Side-chain replacements in a minibinder against a Halobacteriovorax marinus peptidase domain

The target, from the Peptidase S24/S26A/S26B/S26C domain-containing protein of Halobacteriovorax marinus: MNIQNNEIDLGMAKKLLSSKGEFEINILSNSMSPLFKKGDRLKIIEVKEDLKRYDIIVFLRDGKFVVHYIWRINGVSKKSFITRSLENPHEDELPVQKSEVLGILKDVQLSMSKKIYLSLRYGI

The starting binder, 67 residues long: MSETAELRVFRRYLRAFVEGGEDAARAIMADPENRAIMVNGLADHSPREVVARGSDRYDRFFRLRAV

The site comprised a target helix running from about Gly11 to Lys20, the loop before it, and the strands around Asn26 and Phe65. All the structures and binding effects described here were computed, and none was measured at the bench.

In the starting model, the binder's first helix laid Leu14, Phe17 and Val18 against the target helix, while its Arg11 and Arg15 formed salt bridges with target Glu7 and Asp9. Its fourth helix covered target Leu16 and Ser19 and paired Asp56 with target Lys20. Its C-terminal strand hydrogen-bonded to the target's strands, backbone to backbone. Each variant was made from the incumbent, the best design up to that point, and judged against it.

In the F17E/R48T/R65N variant, predicted binding was weaker than in the starting design. Binder Phe17 had rested on target Lys15, Arg48 had reached target Ser18 and Ser19, and Arg65 had lain against target Leu28. The variant could not be placed reliably, so its contacts are unknown. Smaller polar side chains may have given up too much packing surface, but no one replacement could be blamed.

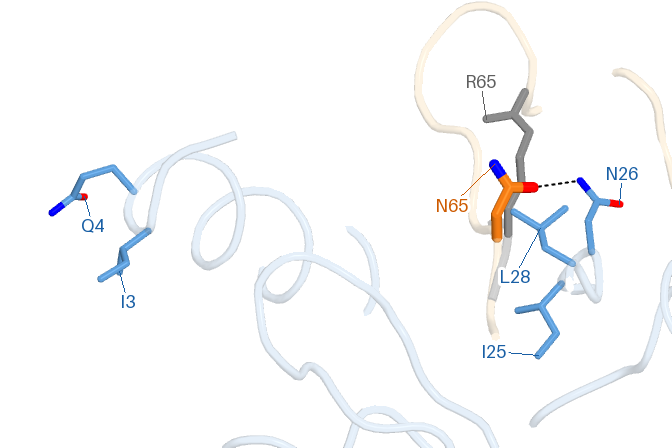
R65N near target Ile3, Asn26 and Leu28, with the old side chain gray, the new one orange and the target's residues blue. Throughout, dashed lines are the polar contacts of just the one model drawn; the text follows the consensus of the predictions, so the two can differ.

The computed affinity of the L14F/F17Y variant came out behind the incumbent's. Binder Leu14 had nestled among target Met12, Lys15 and Leu16, with Phe17 alongside on the same lysine. No dependable pose emerged. A rigid ring may have been too bulky for the leucine's place, though the added tyrosine hydroxyl could also have mattered.

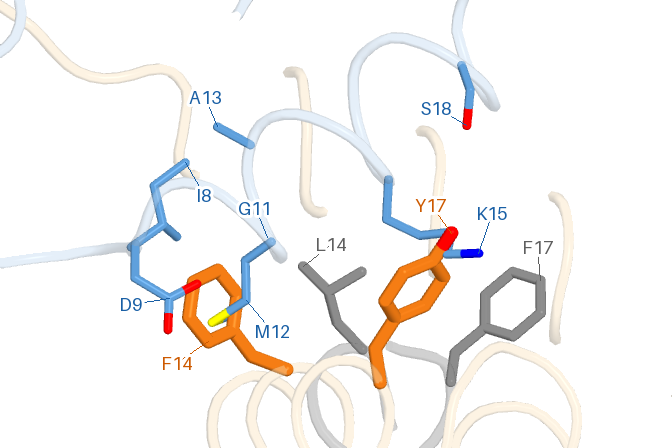
L14F/F17Y with target Ile8, Met12, Lys15 and Ser18.

With F61P, the binder was predicted to underperform the incumbent. Its Phe61, in the loop leading to the strand, had only grazed target Glu7, yet the replacement left the docking uncertain. With so little contact to lose, a plausible cause was proline's restriction of the loop backbone.

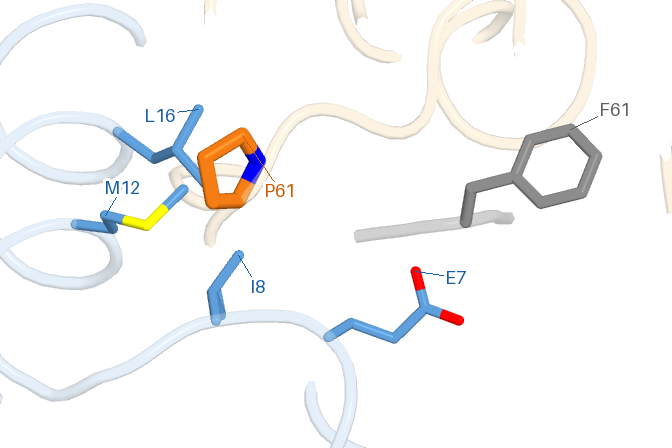
F61P with target Glu7, Ile8, Met12 and Leu16.

The S55F/A66M change hurt predicted binding. Binder Ser55 had sat just within reach of target Leu16 and Lys20, while Ala66 had bonded to the backbone of target Asn26 and Leu28 and leaned on target Phe65. The model found no convincing placement. Both small residues lay near the target, so either enlargement could have crowded the interface.

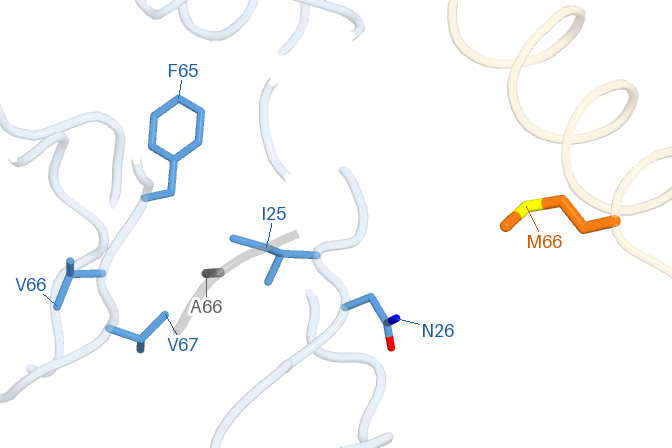
A66M with target Ile25, Asn26 and Phe65.

In the E22D/M29L variant, the modelled association was stronger than in the incumbent, and both replacements were carried forward. These positions lay in the binder's second helix and had no persistent contact with the target before or after. The contacts did not explain the gain.

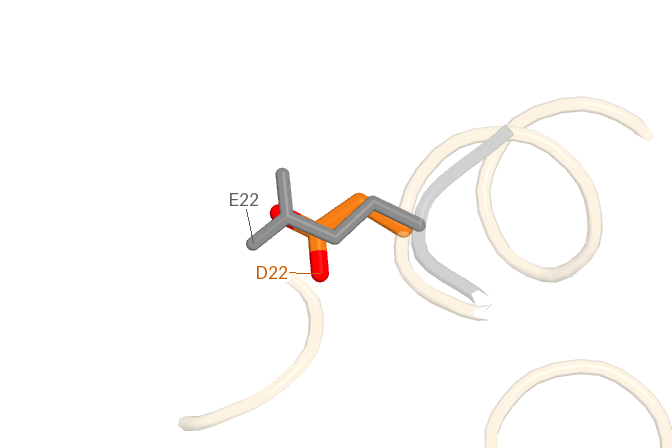
E22D, with no target residue close enough to draw.

Set against the new incumbent, the predicted affinity of V18F/S55W/R63Q fell far behind. Binder Val18 had fitted against target Gly11, Met12 and Lys15, Ser55 had hydrogen-bonded to target Lys20, and Arg63 had lain on target Asn26. Glutamine should have relieved the repulsion from nearby target Arg41, but the complex was too uncertain to show that. I suspect the large aromatics could not be accommodated against the target helix.

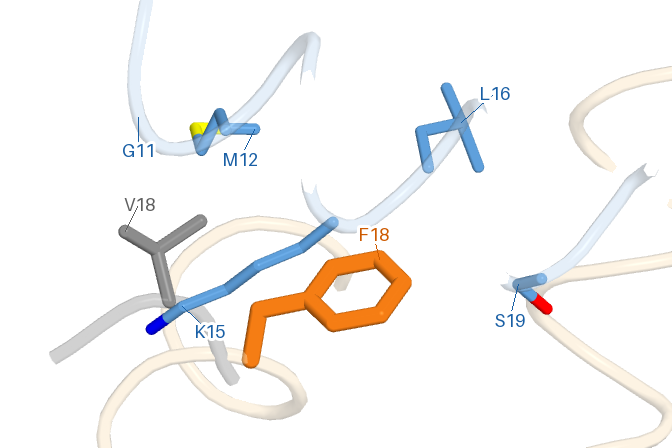
V18F with target Gly11, Met12 and Lys15.

Carrying V18A/R48K/L64I, the binder outperformed the incumbent in the prediction and took its place. Its Ala18 still touched target Met12 and Lys15, though in this model no longer Gly11, and Lys48 lay on target Ser19 as the arginine had. Binder Ile64 kept the leucine's hydrophobic seat among target Ile8, Phe23, Ile25 and Phe65, along with the backbone bond to target Asn26. The gain may have reflected a finer fit of much the same contacts, and could not be assigned to one replacement.

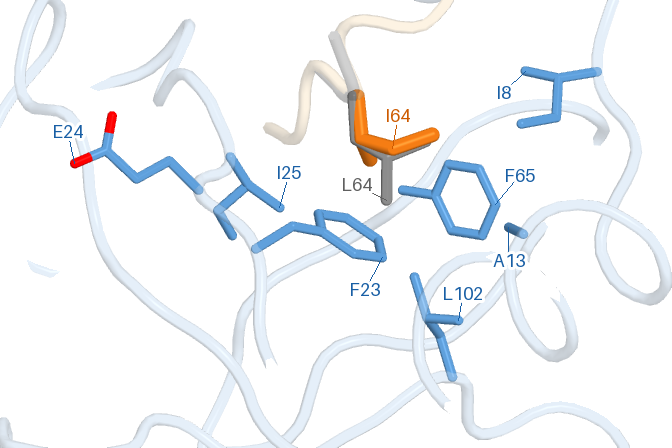
L64I with target Ile8, Phe23, Ile25 and Phe65.

The K48R/Y58H change badly hurt computed binding. Binder Lys48 had touched target Ser19, whereas Tyr58, in a loop, had no lasting partner on the target. The variant gave no trustworthy pose. Since earlier incumbents had carried arginine at 48, the contacts offered little reason for so large a loss.

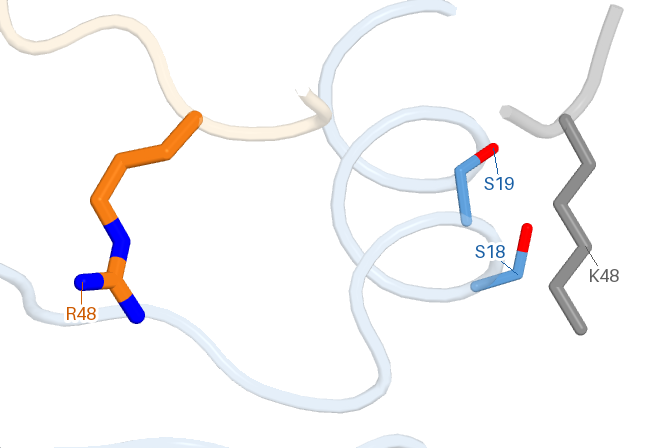
K48R with target Ser18 and Ser19.

In the K48R/I64L variant, predicted binding was about as strong as in the incumbent, which was retained. Binder Arg48 added a hydrogen bond to the backbone of target Ser18, and Leu64 occupied the same hydrophobic patch as isoleucine. Elsewhere, binder Ala66 gained contact with target Ile25 and binder Leu14 lost target Lys15. That these reversions together cost nothing evident suggested that V18A had mattered in the earlier gain.

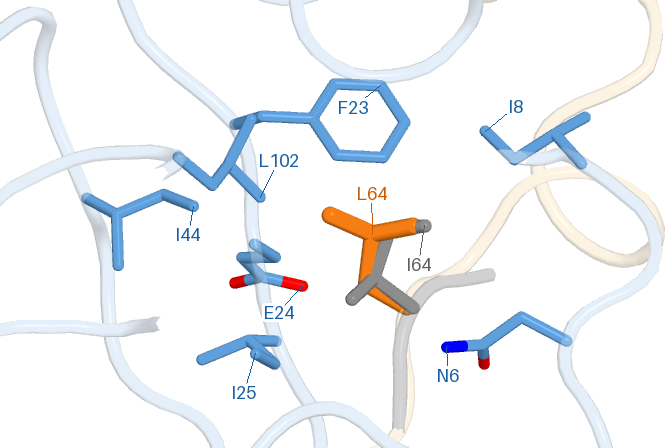
I64L with target Ile8, Phe23 and Ile25.

The modelled affinity of the L14A/A52S variant came out far behind the incumbent's. Binder Leu14 had been pressed against target Met12 and Lys15, while Ala52 merely brushed target Ser19 and Lys20. The new contacts could not be established. Trimming the leucine probably removed important nonpolar surface, although serine could also have weakened the fourth helix.

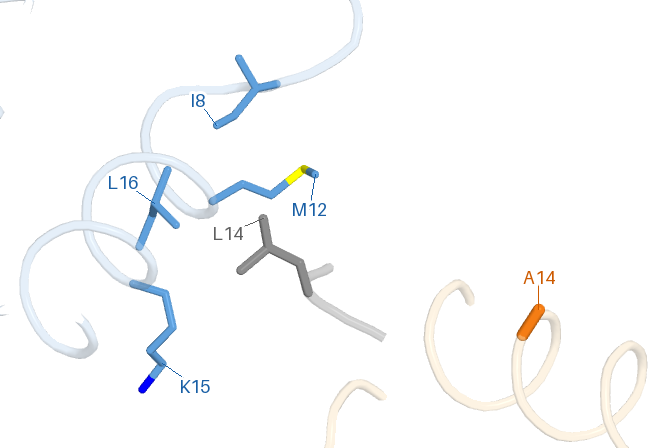
L14A with target Ile8, Met12, Lys15 and Leu16.

With V51T/F62P, the binder was predicted to fall well short of the incumbent. Its Val51 had covered target Leu16 and Ser19, and its Phe62 had covered target Ile8. No clear binding mode remained. Threonine put a hydroxyl where a methyl had been, and proline removed an aromatic ring while constraining the loop, so either could have spoiled hydrophobic packing.

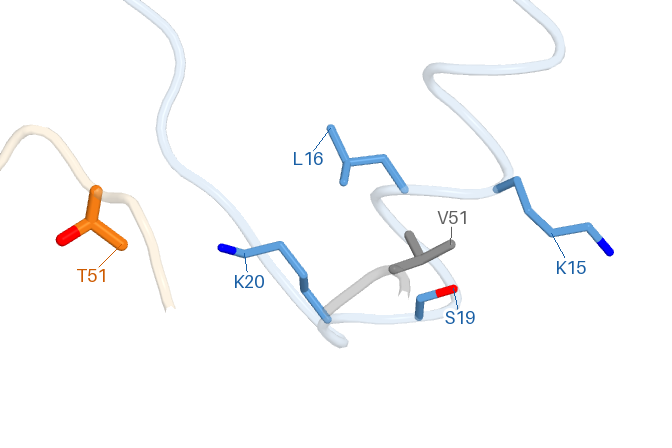
V51T with target Lys15, Leu16, Ser19 and Lys20.

The F61Q/A66P change was very damaging to predicted binding. Binder Phe61 had no regular contact in the incumbent, but Ala66 paired with the backbone of target Asn26 and Leu28. Proline has no amide hydrogen to donate and fits poorly in a paired strand. That was the likeliest explanation, although the pose was too doubtful to confirm it.

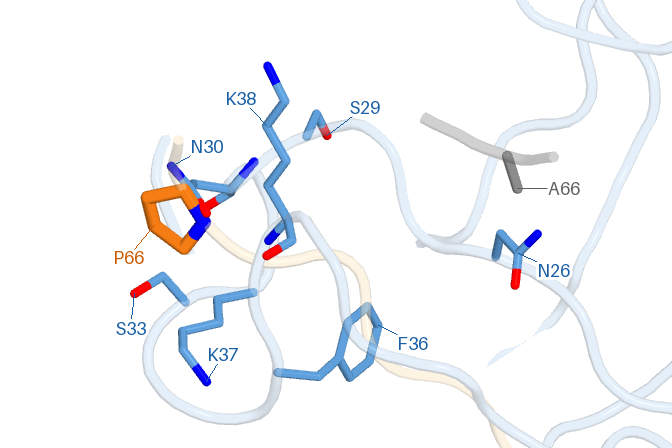
A66P with target Asn26, Ser29 and Phe36.

In the L7V/N40A/S55V variant, computed binding was far weaker than in the incumbent. Of these binder residues only Ser55 had engaged the target, touching its Leu16 and hydrogen-bonding to its Lys20. The variant had no reliable docking. Valine lacks the hydroxyl and branches close to the helix backbone, which made it the natural suspect, though it was not tested alone.

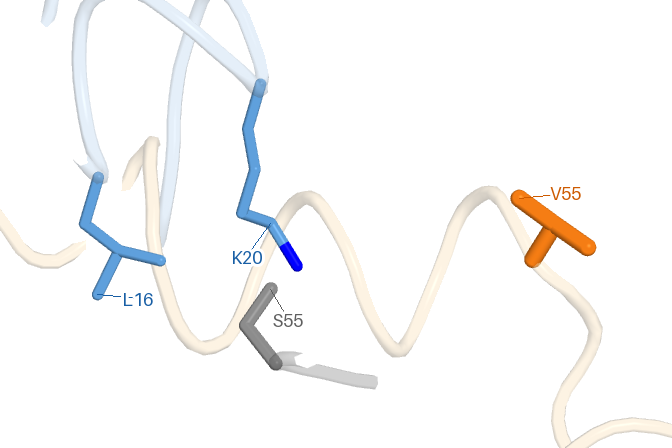
S55V with target Leu16 and Lys20.

The predicted affinity of the V39P/Y58H variant came out ahead, and it became the incumbent. Neither of these binder loop positions held on to the target, before or after. Proline may have steadied its loop in a useful shape. Y58H had also been part of a heavy loss alongside K48R, a reminder that a replacement cannot be judged from one combination.

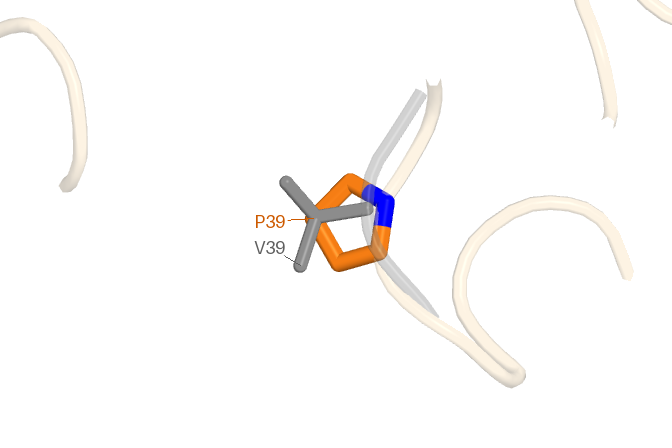
V39P, with no target residue near enough to show.

With R65L/A66P, the binder greatly underperformed the incumbent in the model. Its Arg65 had lain against target Ile3 and Leu28 and made hydrogen bonds to target Ile3 and Asn6, while Ala66 maintained the strand pairing. Again the complex was poorly defined. Leucine could not offer arginine's side-chain hydrogen bonding, and another large loss involving Pro66 reinforced the suspicion that the strand needed its amide there.

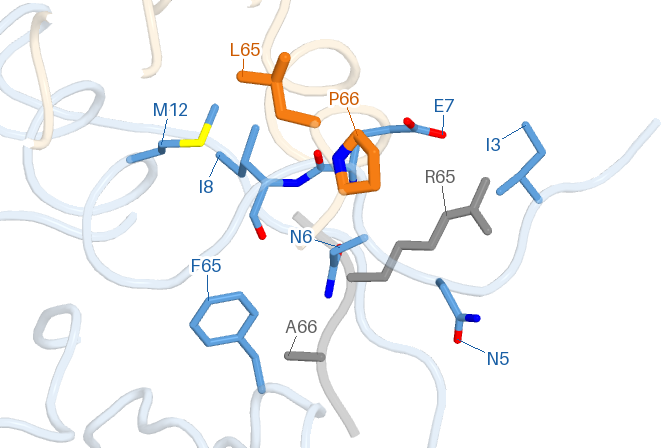
R65L/A66P with target Ile3, Asn6 and Phe65.

The L7V/R53L change helped predicted binding, and both replacements were kept. Binder positions 7 and 53, in the first and fourth helices, made no sustained target contact in either form, so any benefit was presumably indirect. Val7 was evidently compatible with a favorable design, despite its presence in an earlier loss.

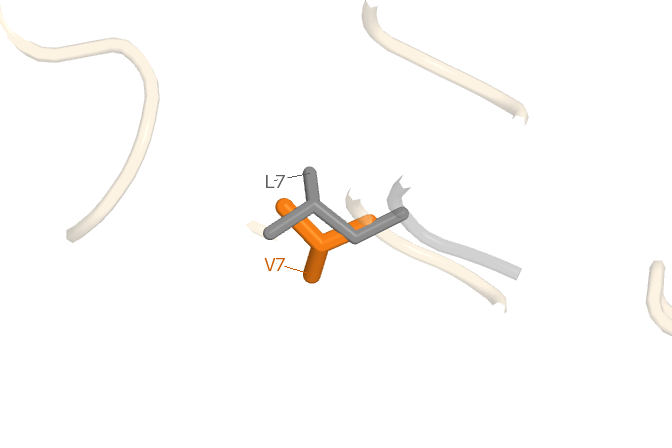
L7V, with no target residue within drawing range.

In the M1P/R15K/F61I variant, the expected hold on the target was much weaker than the incumbent's. Binder Arg15 had lain along target Met12, while Met1 and Phe61 had no consistent partners. The model could not position the variant with confidence. Lysine keeps the charge but lacks arginine's reach and flat guanidinium group, which may have mattered, although effects of the other replacements could not be excluded.

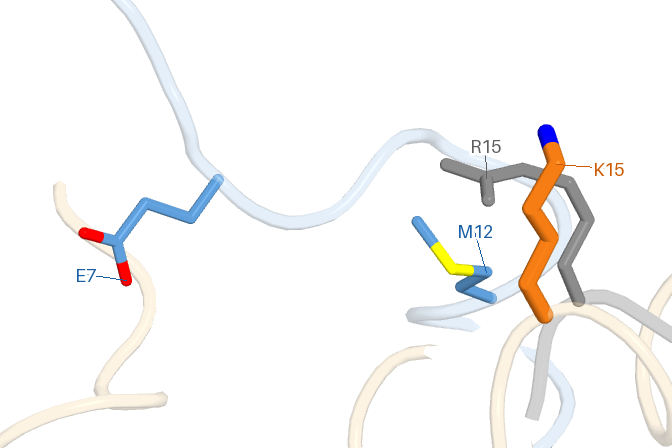
R15K with target Glu7 and Met12.

The computed affinity of the S55A/D59P variant trailed the incumbent's by a wide margin. Binder Ala55 still touched target Lys20 but lost serine's hydrogen bond to it, and Pro59, like the aspartate, stayed off the target. Other contacts shifted: binder Phe17 gained target Ser19 and binder Arg60 formed a salt bridge with target Glu7, while binder Ala18 lost target Gly11 and binder Lys48 lost target Ser19. Neither the new salt bridge nor the separation of binder Glu19 from like-charged target Asp9 was enough to compensate. The missing hydroxyl, a reshaped loop or both could have been responsible.

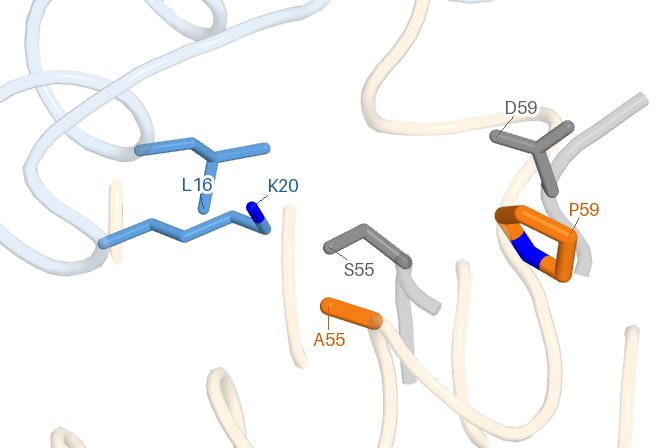
S55A/D59P with target Leu16 and Lys20.

With N40A, the binder was predicted to outperform the incumbent, and the replacement was kept. Here the credit belonged to a single change, but neither asparagine nor alanine at this binder loop position made a stable target contact, so the mechanism remained unclear. With L7V and N40A now both accepted, S55V looked more likely to have caused their earlier joint loss, albeit in a different background.

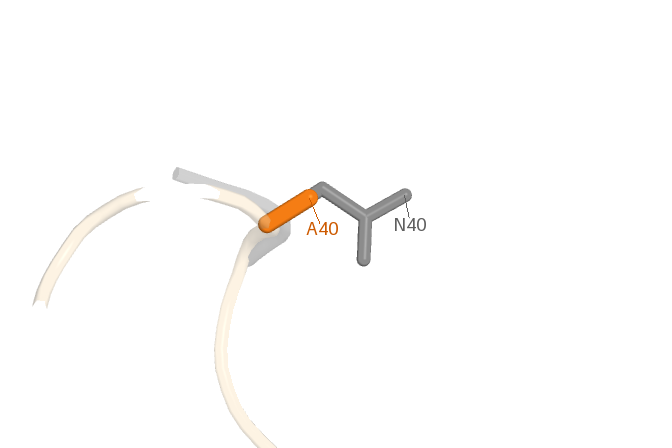
N40A, with no target residue close enough to appear.

That variant was the best design overall: MSETAEVRVFRRYLRAFAEGGDDAARAILADPENRAIMPAGLADHSPKEVVALGSDRHDRFFRIRAV

It carried L7V/V18A/E22D/M29L/V39P/N40A/R48K/R53L/Y58H/L64I, had a confidently modelled interface, and was predicted to bind far better than the starting design.

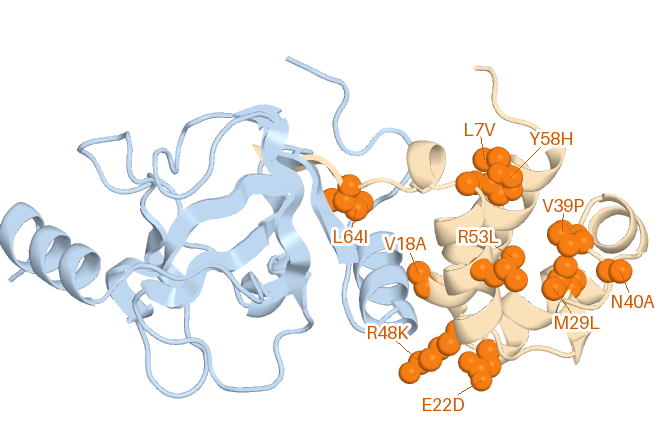
The whole final complex, with the target pale blue, the binder pale orange and side chains that differ from the start as orange spheres.

For this target, the predictions favor a binder that pairs with its strands while covering its helix. On the binder's strand, that means isoleucine or leucine at 64 for the patch formed by target Ile8, Phe23, Ile25 and Phe65, arginine at 65 over target Leu28, and Ala66 and Val67 with backbones free to hydrogen-bond. Against the target helix, they favor the binder's Leu14, Arg15, Phe17 and a small Ala18 around target Met12 and Lys15, with lysine or perhaps arginine at 48 beside target Ser19. Target Lys20 appears best served by a small hydroxyl at 55 and a carboxylate at 56, and target Ile8 by the binder's aromatic Phe62.

The predictions disfavor proline at binder position 61. On the less direct evidence of combined replacements, they also disfavor proline at 59, 62 or 66, added bulk at 18 or 66, a much smaller or an aromatic residue at 14, and giving up Ser55. Most of the predicted gains came from positions without direct target contact, so they favor preserving this interface while refining the helices and loops that support it.